# Fitting a minibinder to the strands and loops of an Aspergillus peptide

How do you grip a surface that mixes exposed backbone with aromatic rings and charged side chains? Backbone groups need precisely placed hydrogen-bond partners, rings need something to lie against, and charges need water or a countercharge. That was the problem posed by our target, a secreted antimicrobial peptide from Aspergillus.

Here is the target: MKLFTIITLLASASATIVYPYTSASCGGSTVGRITSCGCTNMGANYKIKGAKLNFQKATASFYKGKNCEGVFISKASDQSCVKLPVGWSSFGSVKIHGGTC

And here is the starting minibinder, 89 residues long: DKKLKKEVAKLIKKFIKENADKKSPSKEIEKFVKKEIKSGLGKTLMKVVNAIENGEINDAQPSKYDPDKIGRAQALFLKNMKILYKELQ

Folding the sequences together gives this model.
Amino acid sequence: MKLFTIITLLASASATIVYPYTSASCGGSTVGRITSCGCTNMGANYKIKGAKLNFQKATASFYKGKNCEGVFISKASDQSCVKLPVGWSSFGSVKIHGGTC
Amino acid sequence: DKKLKKEVAKLIKKFIKENADKKSPSKEIEKFVKKEIKSGLGKTLMKVVNAIENGEINDAQPSKYDPDKIGRAQALFLKNMKILYKELQ
Repeated sequence: MKLFTIITLLASASATIVYPYTSASCGGSTVGRITSCGCTNMGANYKIKGAKLNFQKATASFYKGKNCEGVFISKASDQSCVKLPVGWSSFGSVKIHGGTC
Repeated sequence: DKKLKKEVAKLIKKFIKENADKKSPSKEIEKFVKKEIKSGLGKTLMKVVNAIENGEINDAQPSKYDPDKIGRAQALFLKNMKILYKELQ
């Protein structure tokens, strides 16, 4: 007997999600899950070298330094693995902004 | 050729920066695509477009640019490049 399929409302207001990786190829397990609007520093205890981006309206901007200051790259689409720009050793912070933020 | 890909990549990056603050970047993108196809650089353009879209090529932007506008201009530019290239084939 097949159970009635419950149509659950997904959280359609879910923000863009950033999954940081210590692997430059985004291999292995992510070391976090960032959903907060605004700036999130990516830890001094981890060198973040790649990131997966599940895009949902809000732009994710990745900064070389902390506190979302200085040089950056920005992504407004899904990303399986965001690579470091030339000359960057890691991502220092990420800002989730615009859209539903 | 590698030199041509580098020159096309530089133009795309410059174009994205210059359109970050424009109200209607689609007209600028259309002009750009038509120019590159007419000049015979279409395949090289698409290789660079795909590399940028997939996050394989990332170029740091100075803090004077608005990060949200840059990100959205890049996404719109790359999407429209692919559509227009398909239509103009």

All structures and outcomes here were predicted rather than measured, and real binding may differ.

At the start, binder Q61, P67 and I70 gathered around target F72, while binder A60 rested on target W88. At each step, a script made three mutations in the best design so far, which I'll call the reference.

## The surface around target F72

Step 1 combined Q61M, P67I and D68L, and predicted affinity fell sharply. Binder Q61 had paired backbones with target F72, P67 had rested against target F72 and H97, and D68 had hydrogen-bonded to target T59. The variant had no reliable placement. Leucine cannot make that side-chain bond, and losing proline may have loosened the helix's start.

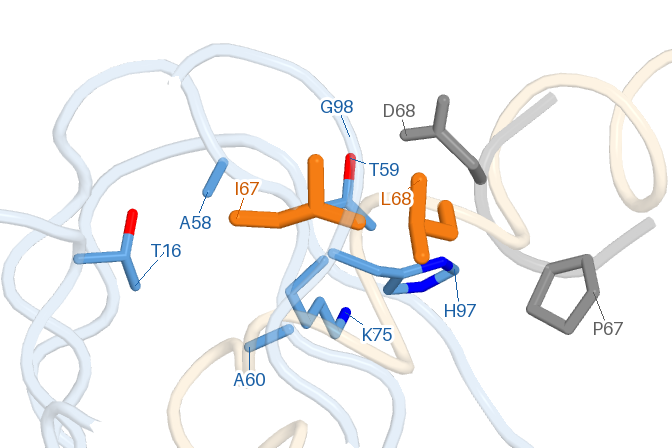
P67I and D68L overlaid on the earlier pose near target T59 and H97, with old side chains gray, new ones orange and target residues blue. These views use one predicted model apiece and draw its polar contacts as dashes; the text follows the consensus of the predictions, so the two can differ.

The D59I, A60L and Q74V variant of step 2 was predicted to bind far less strongly. Binder A60 had sat against target W88, while D59 and Q74 only grazed the site. No convincing complex emerged, so adding hydrophobic groups near the target's rings was apparently not enough.

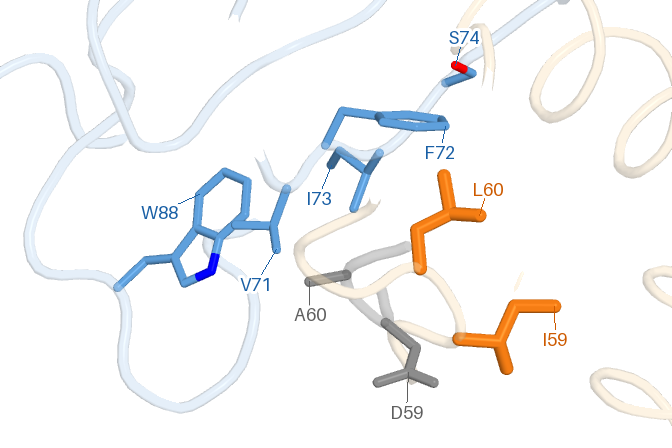
A60L and D59I on the earlier pose, beside target F72, I73 and W88.

For A60V, Q61I and D66V, step 3, modelled binding was much lower. The original residues had met target W88 and F72, and the variant's position was uncertain. All three replacements branch close to the backbone, which may have distorted the binder's loop.

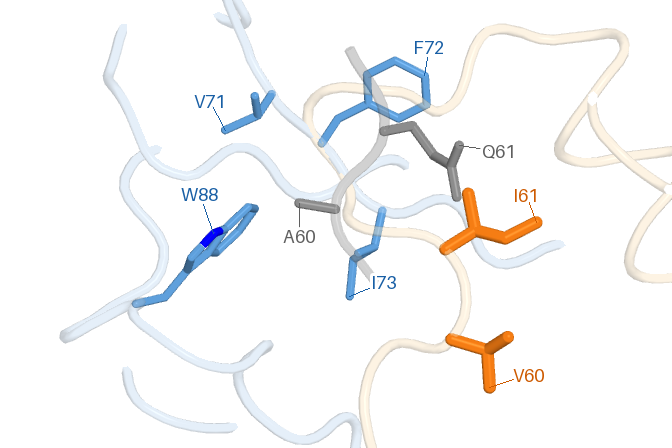
A60V and Q61I on the earlier pose, near target V71, F72 and W88.

With N58Y, I70Q and A75Y in step 4, expected affinity dropped steeply. Binder I70 had covered target F72, A75 had met target A76, and N58 had brushed target P85 and V86. Without a trustworthy pose, I can only suggest lost hydrophobic contact or crowding by the tyrosines. The starting design remained the reference.

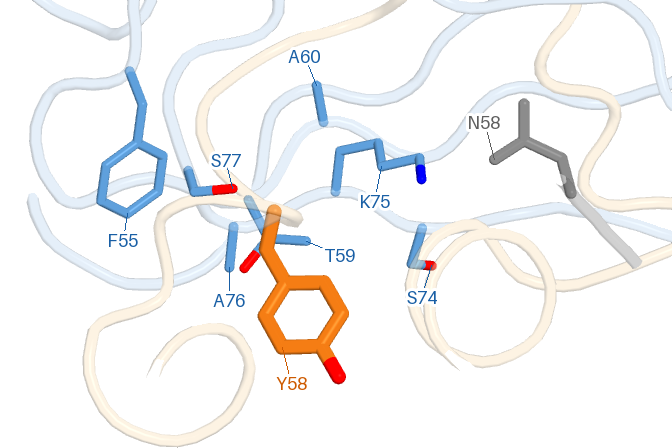
N58Y on the earlier pose, with target S74, K75 and A76.

## Target K83 and W88

The E56D, D59E and D68E variant of step 5 was predicted to bind more strongly, and it became the reference. Binder E56 had lacked a steady partner, whereas D56 formed a salt bridge with target K83. Position 59 still skimmed target F72 and I73, and E68 lay against target H97 and G98, giving up the bond to target T59. The shorter acid at 56 plausibly positioned its charge better, though its contribution was not isolated.

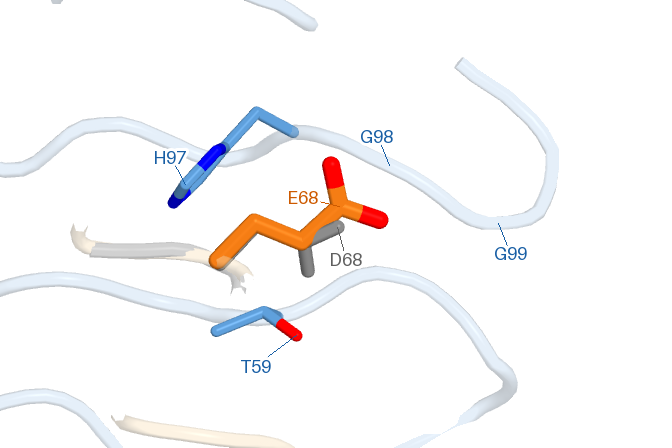
D68E among target T59, H97, G98 and G99.

For step 6, N54G, D56A and D66P, computed binding was far lower, with no dependable pose. Alanine removed the charge that had paired with target K83. Binder N54 and D66 had made only glancing contacts, but glycine in a helix and proline in a loop could each have disturbed the backbone.

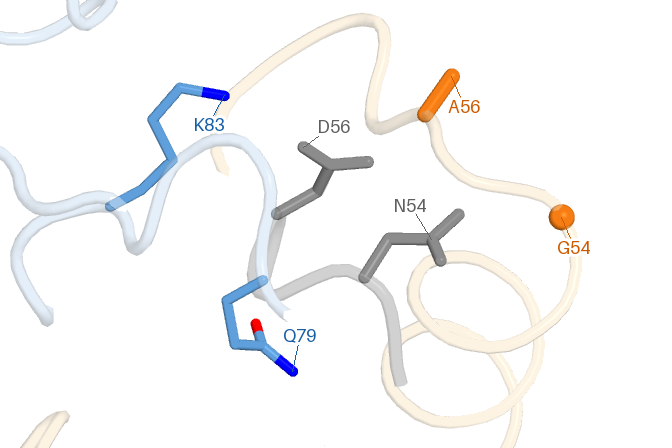
N54G and D56A on the earlier pose, near target Q79 and K83.

With K5E, A60E and Q61Y in step 7, predicted affinity rose greatly, and all three entered the reference. Binder E60 kept alanine's contact with target W88, added a hydrogen bond to it, and reached target V71. Glutamate suits such a spot, offering a carbon stem for packing and a tip that can accept a bond from tryptophan.

Binder Y61 preserved the backbone pairing and contact with target F72, now offering an aromatic ring, while position 5 had no steady target contact before or after. The loop mutations seem the likelier contributors, but I cannot divide the credit.

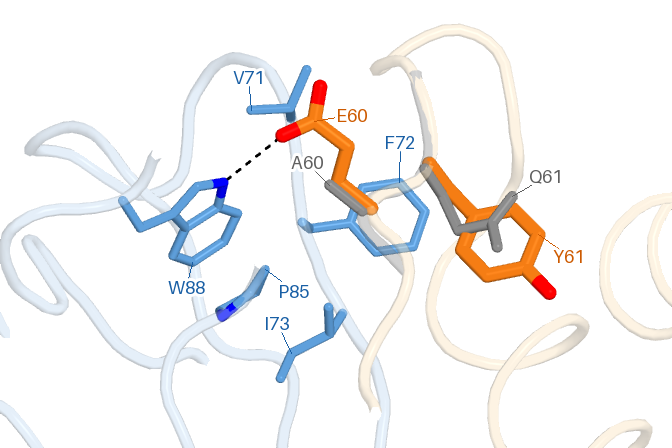
A60E and Q61Y beside target V71, F72 and W88.

## The stretch from target S74 to A76

The D56E, P67Q and Q74Y variant of step 8 was expected to bind much more weakly, and it could not be placed reliably. In the reference, binder D56 paired with target K83, P67 lay against target F72 and H97, and Q74 hydrogen-bonded to the backbone of target S74. Disturbing any of these could have mattered.

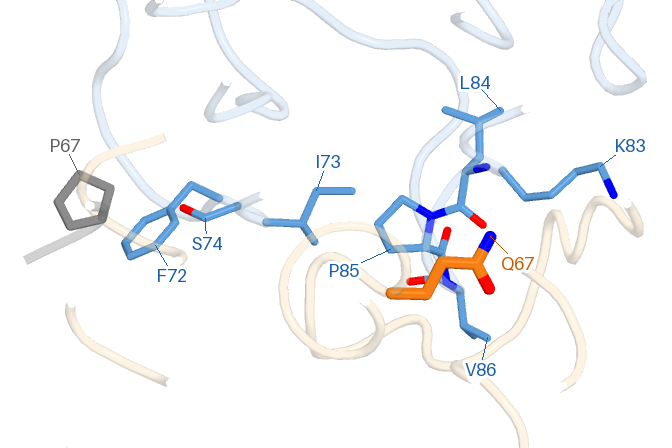
P67Q on the earlier pose, with target F72, I73 and S74.

For D56E, R72K and A75R, step 9, predicted binding was lower. The longer acid lost the salt bridge to target K83, and lysine lost arginine's bond to the backbone of target K57. Binder R75 gained a bond to the backbone of target A76, and E68 settled against target H97, but these gains apparently did not cover the losses. Preserving charge had not preserved the contacts.

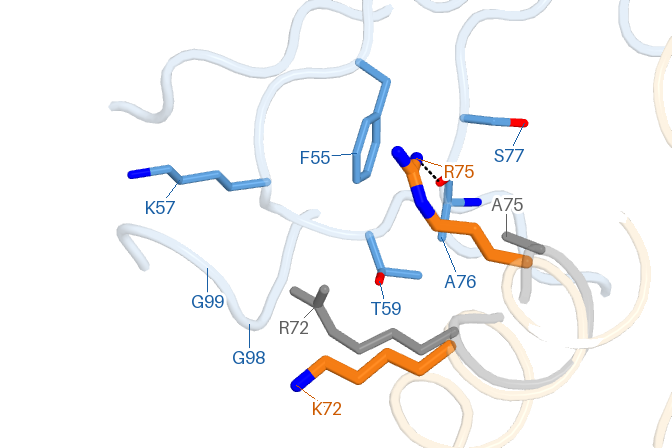
R72K and A75R near target K57 and A76.

When step 10 introduced P62S, Y65R and Q74I, modelled affinity decreased sharply. Binder S62 still grazed target F72, and R65 lay against that ring as tyrosine had. Isoleucine, however, could not keep the bond to target S74. The binder shifted, and its A75 left target A76, perhaps because of that missing bond or a loop loosened without proline.

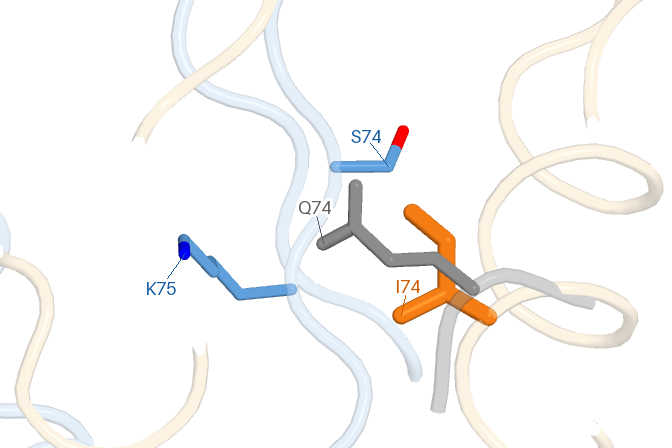
Q74I beside target S74 and K75.

## The binder's loop and fourth helix

The E59L, E60I and A75R variant of step 11 was predicted to bind less strongly. Binder L59 remained peripheral, and I60 touched target V71 and P85 but lost target W88. Binder I52 and G55 also lost backbone bonds to target K75, Q79 and K83. R75 again bonded to target A76, and binder N58 and E68 gained packing, seemingly too little to compensate.

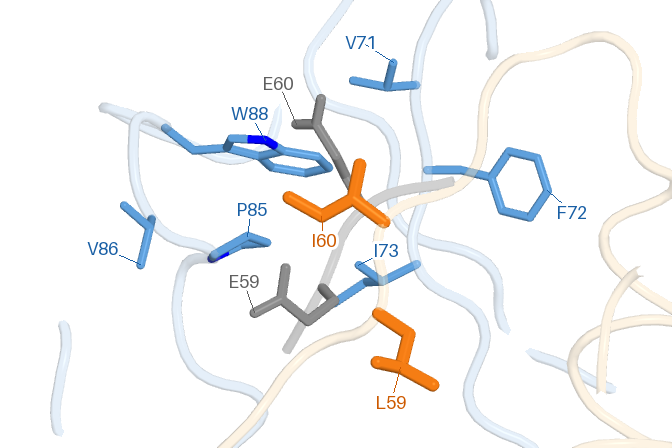
E60I and E59L near target V71, P85 and W88.

For N54Y, G55S and E60M in step 12, expected binding was far lower, and no clear arrangement emerged. The backbone of binder G55 had bonded to target Q79 and K83, with N54 lightly touching nearby. Glycine may permit a close approach that even serine hinders, and methionine lacks the carboxylate that had suited target W88.

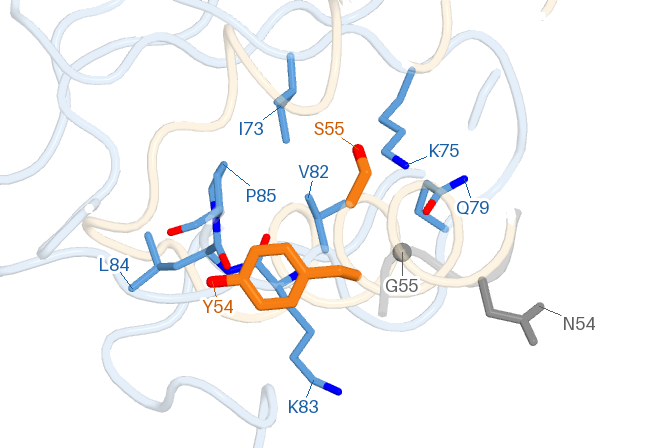
N54Y and G55S on the earlier pose, beside target Q79, V82 and K83.

With P67N, G71L and Q74Y in step 13, computed affinity fell a long way, leaving the pose unresolved. Binder P67 and Q74 had both hydrogen-bonded to target S74, while G71 between them skimmed target T59, S74 and A76. A leucine there may have pushed the helix away, although its companions could also explain the result.

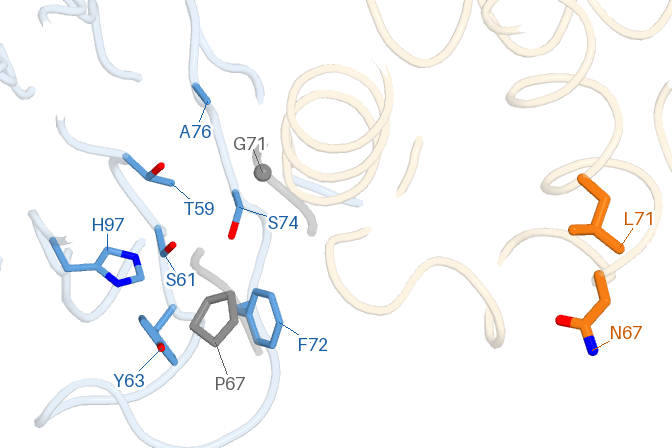
P67N and G71L on the earlier pose, near target F72, S74 and H97.

The G55W, Y61V and I70V variant of step 14 was modelled as a much weaker binder, with no credible placement. Tryptophan added great bulk where glycine had approached target Q79 and K83. The valines, meanwhile, shortened two side chains that had covered target F72. Crowding in one place may have combined with a gap in another.

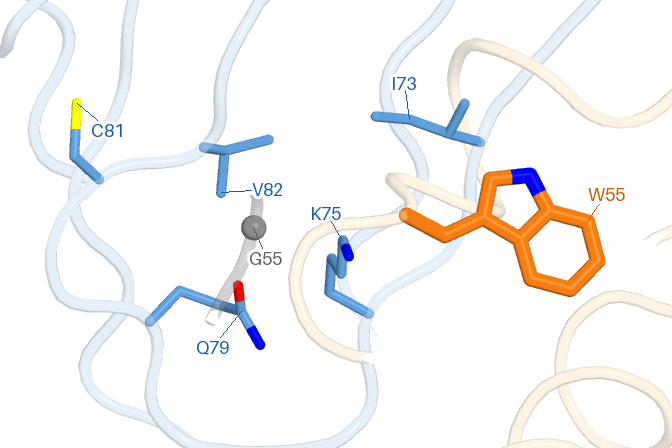
G55W on the earlier pose, with target Q79, C81 and V82.

For step 15, E59W, E68N and Q74T, predicted binding was lower. Binder W59 made no more than glutamate's light contact, while N68 bonded to target T59 and rested on target H97. But T74 lost the bond to target S74, presumably being too short, and the backbone bonds from binder I52 and G55 disappeared. A local gain had come with wider losses.

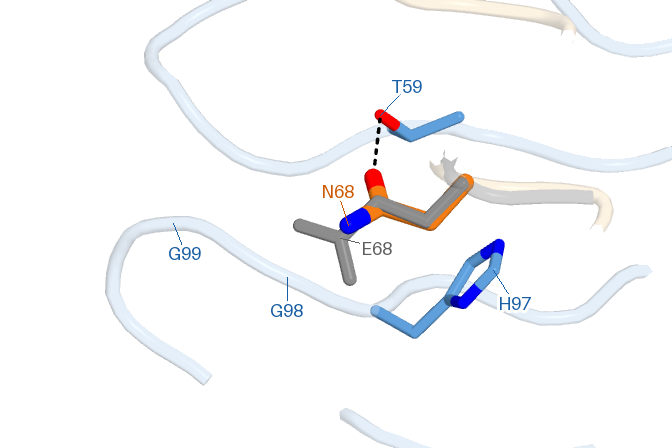
E68N among target T59, H97 and G98.

Given G55Y, E60Y and Y61F in step 16, expected affinity dropped heavily, and the binding geometry was uncertain. Phenylalanine retained a ring to offer target F72. I would sooner suspect the tyrosines, which replaced the glycine beside target K83 and the glutamate bonded to target W88.

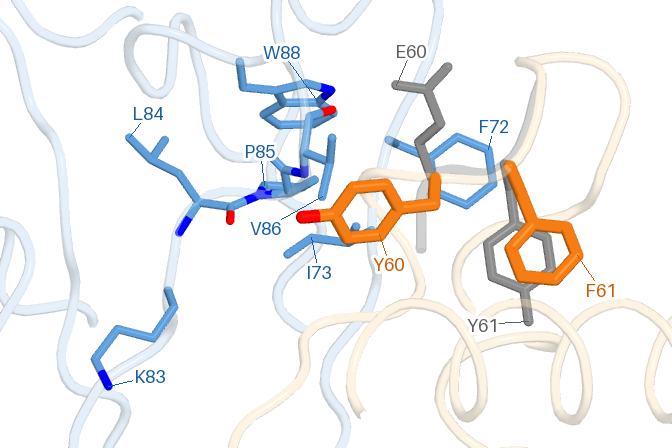
E60Y and Y61F on the earlier pose, near target F72, P85 and W88.

The Y61Q, E68H and G71L variant of step 17 was predicted to bind far less strongly, again without a settled pose. Glutamine at 61 had previously been compatible with target F72, and binder E68 had only brushed the patch around target H97. Crowding by L71 is therefore plausible, though losing the tyrosine ring may also have been costly.

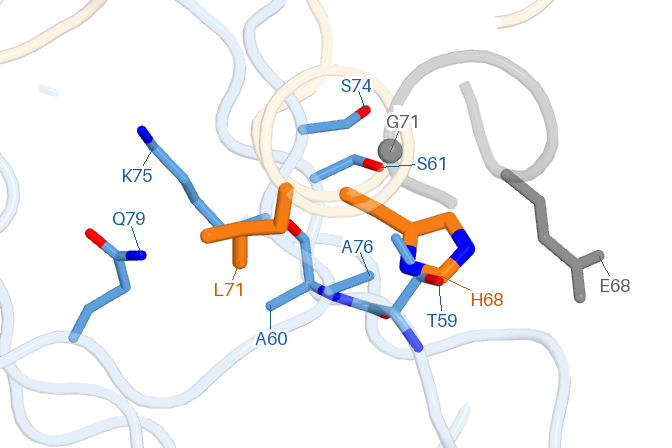
E68H and G71L on the earlier pose, beside target T59, S74 and A76.

## The whole interface

The best design came from step 7. It carried K5E, E56D, D59E, A60E, Q61Y and D68E, and was predicted to bind far more strongly than the start.

Its sequence was: DKKLEKEVAKLIKKFIKENADKKSPSKEIEKFVKKEIKSGLGKTLMKVVNAIENGDINEEYPSKYDPEKIGRAQALFLKNMKILYKELQ

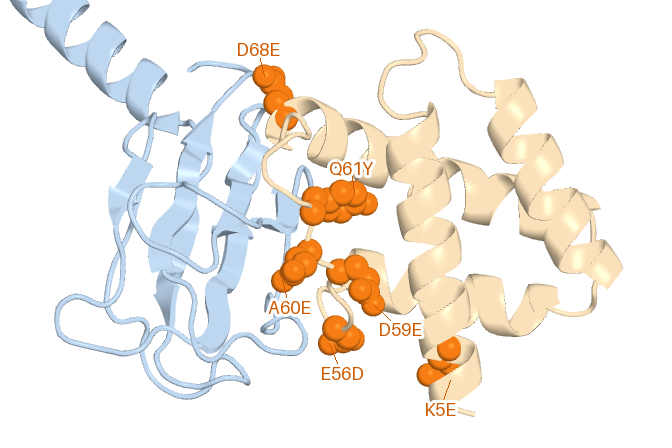
The final complex, with the target pale blue, the binder pale orange and side chains differing from the start as orange spheres.

So what did this target want? In the binder's loop, the predictions favored glycine at 55 against the target backbone, a short acid at 56 for target K83, and glutamate at 60 for target V71 and W88. Around target F72, they favored backbone pairing from Y61 and a cluster of rings and hydrophobic groups from Y61, Y65, P67 and I70. Along the helix, they favored a small residue at 71, alanine at 75, and R72 and Q74 reaching the backbone of target K57 and S74.

Because mutations came in groups, these preferences remain inferences. The predictions argued against enlarging the two glycines, lengthening the acid at 56, and trading well-placed hydrogen bonds for hydrophobic bulk.